An antibody Fv against a Dyadobacter MarR family regulator

The surface this antibody covers runs from one face of a helix, across neighbouring strands, and out onto a tyrosine-bearing loop. It belongs to a MarR family transcriptional regulator from Dyadobacter, and it mixes exposed hydrophobic side chains with arginines and lysines. All structures and binding outcomes here come from computation, with no experiment behind them.

The target, which may be one domain of the protein: MKKDSILTVFFSAIEKDQRLGISHIGLCVTLICLWEKQGFKGPVDAFGKEIMRLSRIASTATYQKLLRQLVQYGYIRYLPSYYKGKASKIFLYLKPSEERGD

The starting Fv: VH: QVQLQESGPGLVAPSQSLSITCTVSGFSLTDSFVNWVRQPPGKGLEWLGMIFPDGDTYYNSALKSRLSISKDNSKSQVFLKMNSLHTDDTARYYCARDKKSFMGYWGQGTTLTVSS VL: DIVLTQSPASLSASVGETVTITCRASGNIDWLFAWYQQKQGKSPQLLVYSVDSLADGVPSRFSGSGSGTQYSLKINSLQPEDFGSYYCQHIKNEQWTFGGGTKLEIK

The predicted pose of the binder on its target:
Amino acid sequence: MKKDSILTVFFSAIEKDQRLGISHIGLCVTLICLWEKQGFKGPVDAFGKEIMRLSRIASTATYQKLLRQLVQYGYIRYLPSYYKGKASKIFLYLKPSEERGD
Amino acid sequence: QVQLQESGPGLVAPSQSLSITCTVSGFSLTDSFVNWVRQPPGKGLEWLGMIFPDGDTYYNSALKSRLSISKDNSKSQVFLKMNSLHTDDTARYYCARDKKSFMGYWGQGTTLTVSS
Amino acid sequence: DIVLTQSPASLSASVGETVTITCRASGNIDWLFAWYQQKQGKSPQLLVYSVDSLADGVPSRFSGSGSGTQYSLKINSLQPEDFGSYYCQHIKNEQWTFGGGTKLEIK
């Protein structure tokens, strides 16, 4: 049996999460593609402008709102960089956060 | 049930090294981020560093030269090592797991006293 | 590097009062900002994350707000169990920085 692709894993993880809209899904798919280009190693290490261009997100305000929501919903951990020439780091967490032992 | 438990030597002499272990249960270290935080007696919280699921580490820039964080995924353990201890390193040391990218699950902490 | 300055450093208030604790950043920070509560002799607990989102199990009498350099934690109708210390935190440039803390004492 072949292993499921990362996209299949992602769509299984979000299957019942009605908080996610098309913009969240588009951003996540963009991040998965960038992560694949890195050989699925480490965090996605890319500039925000590049991510916005690839995901067709036109405004920085919308991009930051979507990132904040994805952090809030438990799909990513986000480490912004404000240093010139240093990309932000985005860690994909393909399972929703859930309470354990509470 | 998410649980974290710190264990360490309790008392250490100045100039020596500290090794504290965070033993975790109810989650996998391959899926979670673990932070180390300390609190000197009667004082505030100080972030020391963290280890990511893939093993990458980040450290408080003021303490970076003295700190090392590592883990053993199969033993569910995270390790904090600190060299060249001073009496100012006397504190309660916590490990904490991420929740919503912040520190949502904390251990009870273990006290380290640095005294000759 | 960004410095977080909490005020007041300590505060006494009566049960039923509304209190506000502030956290001022030395430069602009974004929504990667949280509040923690630490009761006497206990570990810290996440209280508010992403500026204004309550952590699980946190009563609605707590609320966070702010933007830019000025952030606040408000506690409406103070209860005896709210006694303890409160810490703000931000994440920027691969550093997790805590504020100095605010000690809340209830009379």
């Amino acid at each position: 049996m072949k292993k499921d692709s990362i996209l299949t894993v992602f769509f299984s993880a979000i299957e019942k999460d009605q908080r996610l809209g098309i913009s969240h899904i588009g951003l996540c798919v963009t991040l998965i593609c960038l992560w694949e280009k890195q050989g699925f190693k480490g965090p996605v290490d890319a500039f925000g402008k590049e991510i916005m261009r690839l995901s067709r997100i036109a405004s920085t305000a919308t991009y930051q709102k979507l990132l904040r929501q994805l952090v809030q919903y438990g799909y990513i951990r986000y480490l912004p960089s404000y240093y010139k020439g240093k990309a932000s780091k985005i860690f994909l967490y393909l399972k929703p956060s859930e309470e354990r032992g509470d | 049930q998410v649980q974290l438990q710190e264990s360490g030597p309790g008392l250490v002499a100045p100039s020596q090294s500290l090794s504290i272990t965070c033993t975790v249960s109810g989650f996998s270290l391959t899926d979670s981020f673990v932070n180390w935080v300390r609190q000197p007696p009667g004082k505030g919280l100080e972030w020391l560093g963290m280890i990511f699921p893939d093993g990458d580490t980040y450290y408080n820039s003021a303490l970076k030269s003295r700190l090392s964080i590592s883990k053993d995924n199969s033993k569910s353990q995270v390790f904090l090592k600190m060299n060249s201890l001073h009496t100012d390193d006397t504190a309660r040391y916590y490990c904490a797991r991420d929740k919503k990218s912040f520190m949502g699950y904390w251990g009870q902490g273990t006290t380290l006293t640095v005294s000759s | 590097d960004i410095v977080l300055t909490q005020s007041p450093a300590s505060l006494s208030a009566s049960v039923g009062e509304t209190v506000t604790i502030t956290c001022r950043a030395s430069g602009n920070i974004d929504w990667l900002f949280a509040w923690y509560q630490q009761k006497q002799g206990k570990s810290p607990q996440l209280l508010v994350y992403s500026v204004d989102s309550l952590a699980d199990g946190v009563p609605s009498r707590f609320s966070g707000s702010g933007s830019g350099t000025q952030y606040s934690l408000k506690i409406n109708s103070l209860q005896p169990e709210d006694f303890g210390s409160y810490y703000c935190q931000h994440i920027k440039n691969e550093q997790w920085t805590f504020g100095g803390g605010t000690k809340l004492e209830i009379k």

Numbering is sequential along each chain rather than by an antibody scheme. Antibody residues are marked heavy or light, and the rest are the target's.

In the starting model, light Trp31 lies against Leu67, Arg68 and Val71 of the helix and Tyr78 of the adjoining strand. Heavy Phe33 and Phe52 together cover Arg77, Leu79 and Phe91 on the strands, while light CDR3 meets the loop around Tyr82. Each candidate is built on and compared with the best design so far, the template, which at first is the starting Fv.

Candidate 1. Putting threonine in place of light Ser53, in CDR2, is predicted to be neutral for binding. The serine only grazes Gln72 on the helix, whereas the threonine hydrogen-bonds to it. A bond at the edge of an interface competes with water, which may be why it earns so little. The template stays as it is.

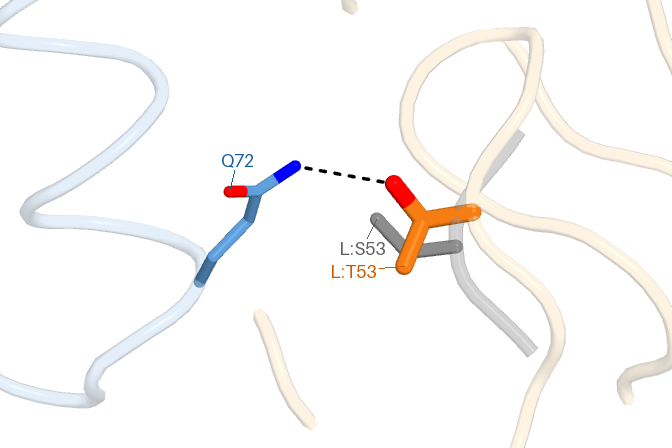
Threonine in place of light Ser53 beside Gln72, with the old side chain gray, the new one orange and the target's residues blue. Each close-up shows one of several predicted models, with close polar atoms joined by dashes; the text follows the consensus of the predictions, so the two can differ.

Candidate 2. If the binder takes on phenylalanine in place of light Tyr49, a framework residue, its engagement with the target is expected to be preserved. Either ring rests against Gln72, so the hydroxyl appears dispensable. With nothing gained, the tyrosine stays.

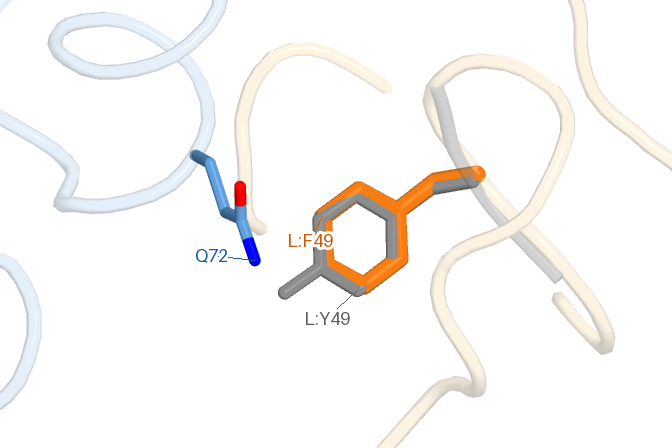
Phenylalanine in place of light Tyr49, with target Gln72.

Candidate 3. With arginine in place of light Asp52, in CDR2, predicted binding is worse. The aspartate forms a salt bridge with Arg68, and the variant cannot be placed reliably on the target. The likely cause is that an attractive pair has become two positive charges side by side. The template keeps its aspartate.

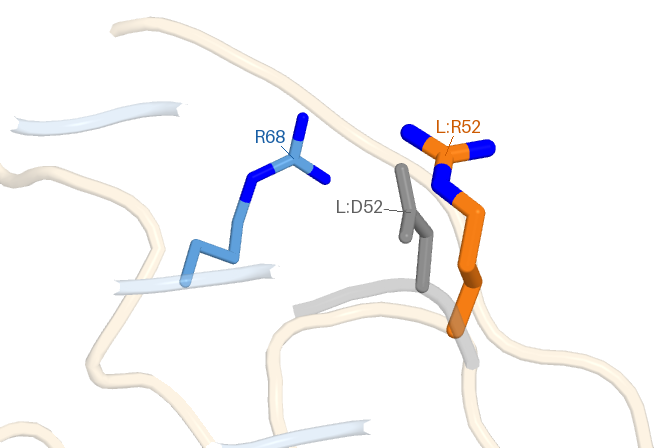
Arginine in place of light Asp52, with target Arg68.

Candidate 4. Modelled binding under phenylalanine in place of light Leu32, in CDR1, is impaired. The leucine nestles against Tyr78 and Pro80, and with the ring there the complex has no dependable arrangement. I suspect the space suits a branched aliphatic group but is too tight for a larger, rigid one. The change is dropped.

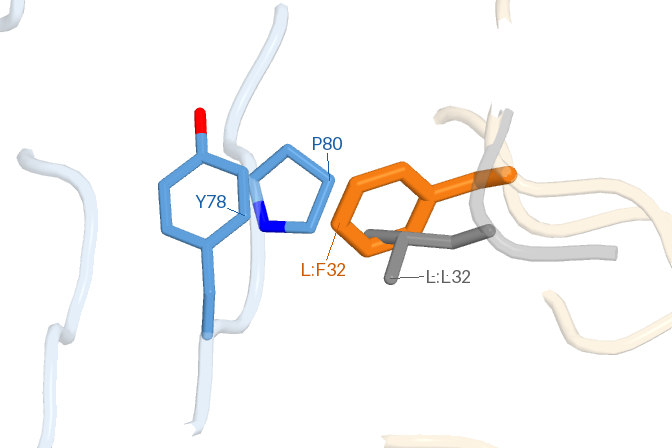
Phenylalanine in place of light Leu32, with target Tyr78 and Pro80.

Candidate 5. Asparagine in place of heavy Phe33, in CDR1, makes little difference to predicted binding. The phenylalanine lies against both Arg77 and Phe91, while the asparagine reaches only Arg77. This particular contact with Phe91 seems expendable, but the template is unchanged.

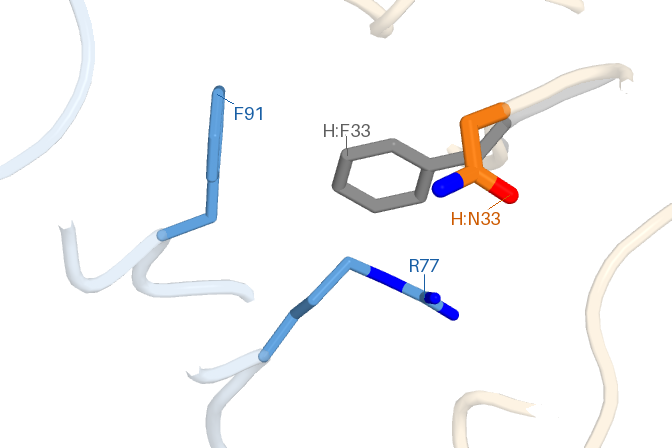
Asparagine in place of heavy Phe33, with target Arg77 and Phe91.

Candidate 6. Give the binder tyrosine in place of heavy Lys100, in CDR3, and its predicted engagement is about the same. The lysine lies along Gln72 and hydrogen-bonds to its backbone; the tyrosine merely brushes Val71 and Gln72. Elsewhere, the heavy Asp31 backbone bonds to Arg77, heavy Ser101 bonds to the Tyr78 backbone and heavy Phe52 meets Lys89, while heavy Phe33 and Phe52 both leave Phe91. Gains and losses seem to cancel, and the lysine stays.

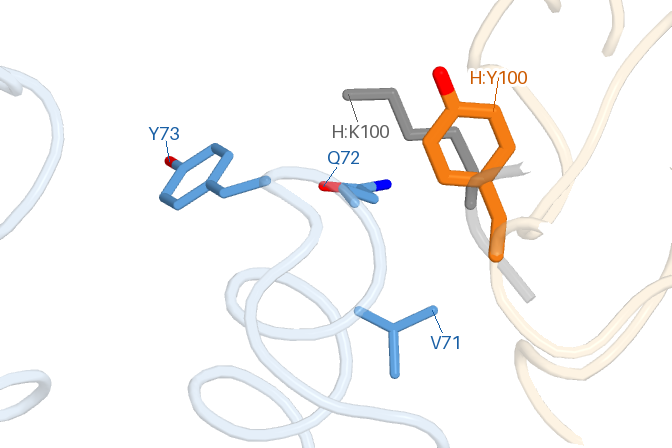
Tyrosine in place of heavy Lys100, with target Val71, Gln72 and Tyr73.

Candidate 7. Under tryptophan in place of heavy Asp98, also in CDR3, binding is computed to be worse. The aspartate makes only glancing contact with Arg77, and the variant's position on the target is uncertain. So faint a contact hardly explains the loss. A bulky ring may disturb the loop, or the negative charge near Arg77 may be missed. The template stands.

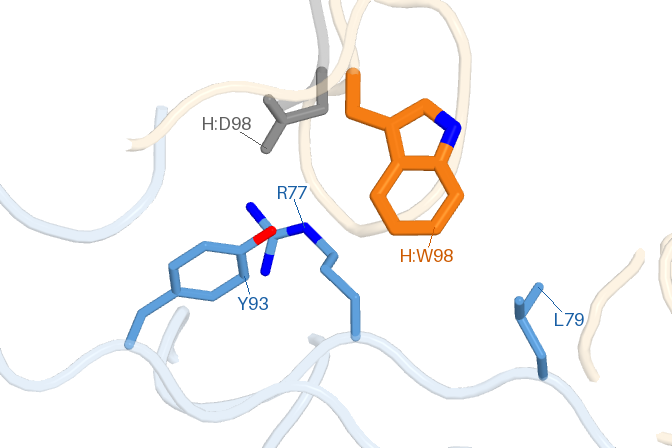
Tryptophan in place of heavy Asp98, with target Arg77, Leu79 and Tyr93.

Candidate 8. This one combines asparagine in place of heavy Phe33, aspartate in place of light Ser50, tryptophan in place of light Asp52 and leucine in place of light Trp96. Predicted binding is severely impaired, and no trustworthy complex emerges. In the template, light Ser50 and Asp52 both hold Arg68, light Trp96 covers Leu79, and heavy Phe33 meets Arg77 and Phe91. The asparagine was tolerated alone, which casts suspicion on the light chain changes, but their shares cannot be separated. None is kept.

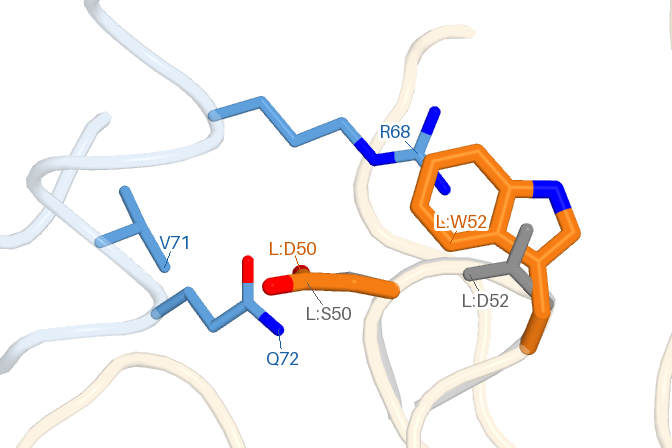
Aspartate in place of light Ser50 and tryptophan in place of light Asp52, laid onto the template's pose, with target Arg68, Val71 and Gln72.

Candidate 9. Here we have glycine in place of heavy Ser32, tyrosine in place of heavy Asp98, glycine in place of light Asp30 and threonine in place of light Ser53. Together they hurt predicted binding and leave the docking ambiguous. Heavy Ser32 has no stable target contact, and the threonine was harmless alone. Light Asp30, however, hydrogen-bonds to Tyr82, which a glycine cannot do through a side chain, and heavy position 98 again receives an aromatic ring. Either could contribute, as could loops loosened by glycine. The set is discarded.

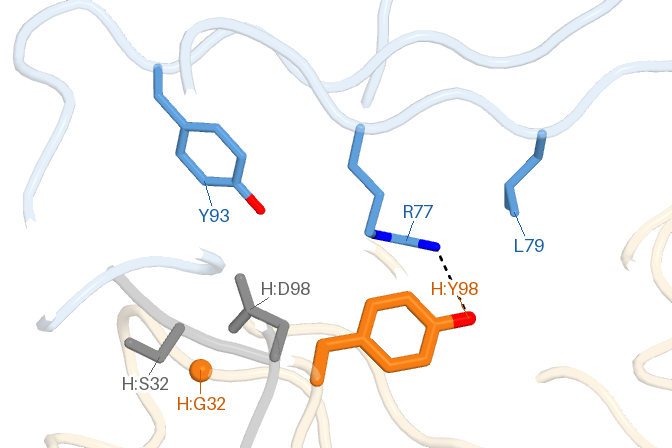
Tyrosine in place of heavy Asp98 and glycine in place of heavy Ser32, with target Arg77, Leu79 and Tyr93.

Candidate 10. If the binder takes on only aspartate in place of light Ser50, in CDR2, its engagement is expected to be impaired. The serine bonds to Arg68 through its backbone, and the variant finds no convincing position. An acid near an arginine sounds attractive, but a carboxylate may fit poorly or be costly to bury this close to the helix. That could also account for part of the loss in candidate 8. The serine stays.

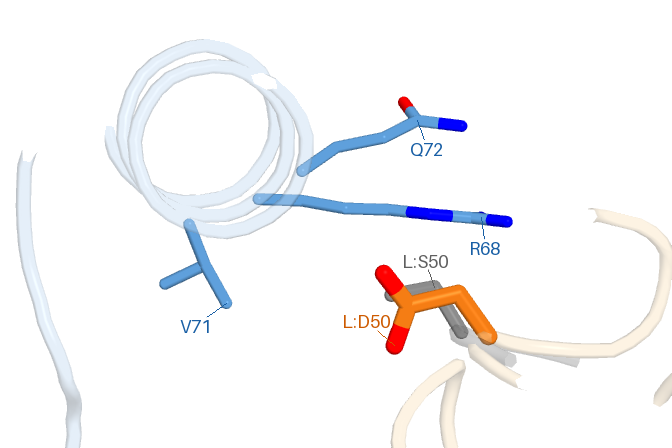
Aspartate in place of light Ser50, with target Arg68, Val71 and Gln72.

Candidate 11. With isoleucine in place of heavy Phe52, in CDR2, predicted binding is better. The phenylalanine touches Leu79 and Phe91, the isoleucine only Phe91, and light Asn93 loses its hydrogen bond to the Tyr82 backbone. The contacts do not explain the gain, though a more compact hydrophobic group may seat more easily against the strands. This becomes the template.

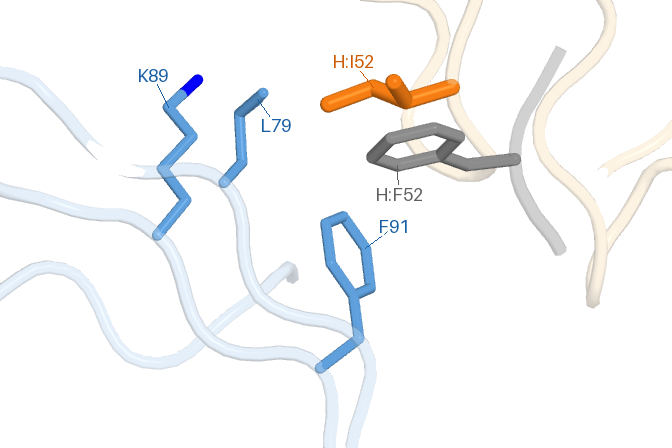
Isoleucine in place of heavy Phe52, with target Leu79, Lys89 and Phe91.

Candidate 12. Modelled binding under histidine in place of heavy Met50, also in CDR2, is impaired. The methionine lies against Leu79, whereas the histidine makes no lasting contact. Light Trp96 also comes off Leu79 and heavy Tyr58 loses its bond to Lys89, although the heavy Asp31 backbone picks up Arg77. A stiff, polar ring is probably a poor substitute for flexible methionine in covering a leucine. The template keeps its methionine.

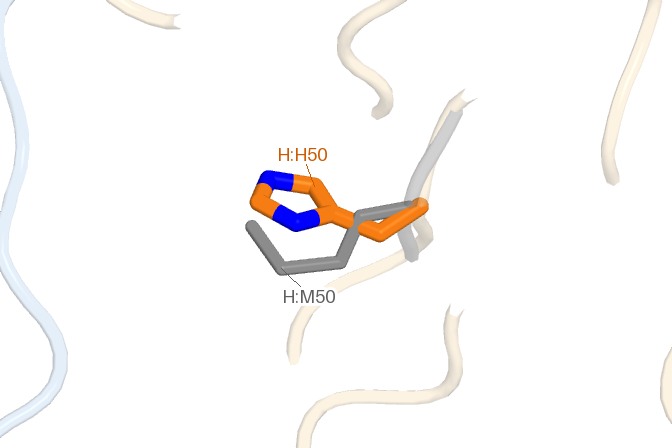
Histidine in place of heavy Met50, with the old binder laid onto the new pose and no target residue close enough to be drawn.

Candidate 13. Glycine in place of light Lys92, in CDR3, is predicted to help binding. The lysine leans on Tyr82, while the glycine just skims Pro80 and Tyr82. Heavy Phe33 now reaches Tyr93, heavy Ser101 settles against Arg77, and light Asp1 hydrogen-bonds to Tyr83. In exchange, heavy Tyr58 loses its bond to Lys89 and heavy Asp98 its packing against Arg77. Removing a long cationic side chain may let the Fv settle better on this basic surface. The glycine joins heavy Ile52 in the template.

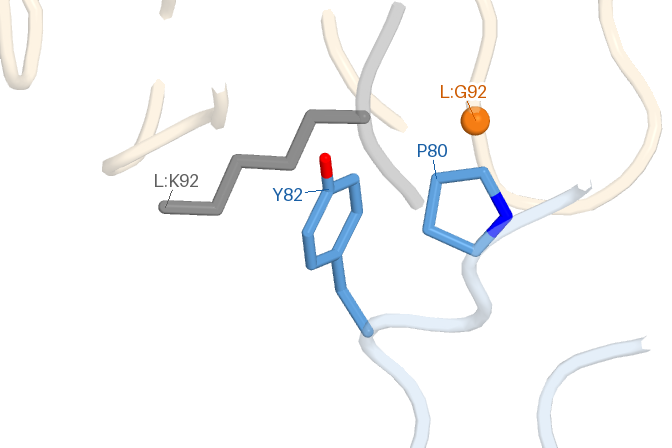
Glycine in place of light Lys92, with target Pro80 and Tyr82.

Candidate 14. If the binder takes on asparagine in place of heavy Ser101, in CDR3, predicted engagement is preserved. The serine touches and hydrogen-bonds to Arg77. The asparagine rests against Val71 and Arg77 and bonds to the Tyr78 backbone instead, while heavy Val2 meets Gly101 near the target's C-terminus. It looks like an even trade between small polar residues, and the template is unchanged.

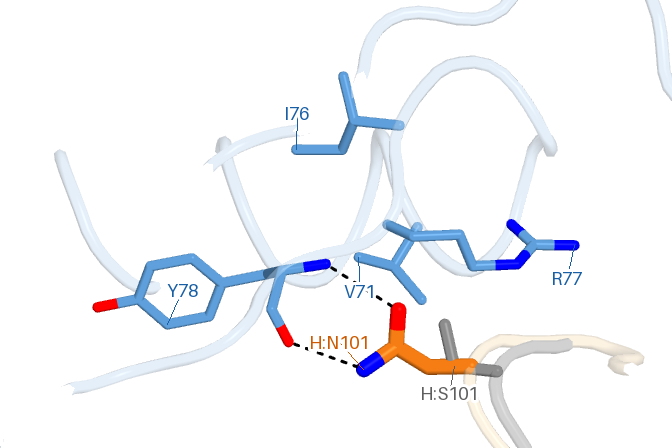
Asparagine in place of heavy Ser101, with target Val71, Ile76, Arg77 and Tyr78.

Candidate 15. Under serine in place of heavy Tyr58, arginine in place of heavy Lys99, asparagine in place of heavy Ser101 and lysine in place of light Asn93, predicted binding is better. Heavy Tyr58 in CDR2 only brushes Pro43, Leu79 and Lys89, and the serine withdraws from them. Heavy Arg99 in CDR3 grazes Arg77, Gly101 and Asp102, where the lysine had no steady partner. Heavy Asn101 repeats the contacts it made alone. Light Asn93 lies against Tyr82 and Tyr83 and bonds to the Tyr82 backbone; the lysine instead stretches along Leu79, Ser81 and Lys89 and bonds to the Ala87 backbone, keeping the main-chain bond with Pro80. Light His90 now bonds to Tyr82 as light Ile29 and Asp30 lose contacts with it, heavy Phe33 trades Tyr93 for Leu79, and light Trp31 adds a bond to the Gln64 backbone. The repacking around light CDR3 is a plausible source of the gain, but no single change can be credited. All four are carried forward.

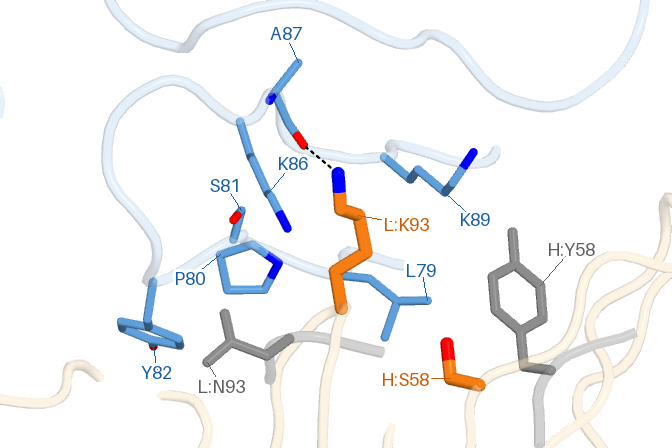
Lysine in place of light Asn93 and serine in place of heavy Tyr58, with target Leu79, Pro80, Ser81, Tyr82, Lys86, Ala87 and Lys89.

The best design overall is candidate 15, carrying heavy Ile52, Ser58, Arg99 and Asn101 with light Gly92 and Lys93. It is predicted to bind far better than the starting Fv, and its interface is modelled with confidence.

The final Fv: VH: QVQLQESGPGLVAPSQSLSITCTVSGFSLTDSFVNWVRQPPGKGLEWLGMIIPDGDTSYNSALKSRLSISKDNSKSQVFLKMNSLHTDDTARYYCARDRKNFMGYWGQGTTLTVSS VL: DIVLTQSPASLSASVGETVTITCRASGNIDWLFAWYQQKQGKSPQLLVYSVDSLADGVPSRFSGSGSGTQYSLKINSLQPEDFGSYYCQHIGKEQWTFGGGTKLEIK

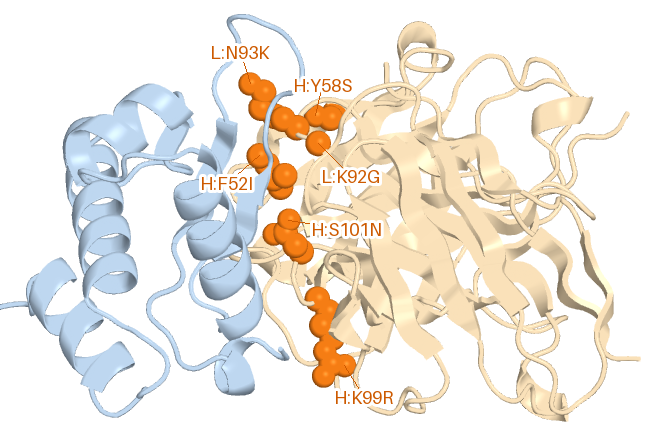
The whole final complex, with the target pale blue, the binder pale orange and the side chains that differ from the start as orange spheres.

On the target's helix, the predictions favor keeping an acid at light 52 opposite Arg68, a small serine at light 50, and leucine at light 32 against Tyr78 and Pro80. Light Trp31 spans this patch in both the starting and final models, though it was never varied. On the strands, they favor methionine at heavy 50 over Leu79, alongside light Trp96, and a compact hydrophobic residue at heavy 52 against Phe91. Aspartates meet the surrounding positive charges in the final model: heavy 98 pairs with Arg77, heavy 56 with Lys89 and heavy 31 with Lys95. At the Tyr82 loop, they favor glycine at light 92, with lysine at light 93 supported only in combination.

Light 49 and 53 and heavy 33, 100 and 101 each tolerate the substitution tried, without a predicted gain. What the predictions argue against is a positive charge at light 52, an acid at light 50, a polar ring at heavy 50, and aromatic bulk at light 32 or heavy 98.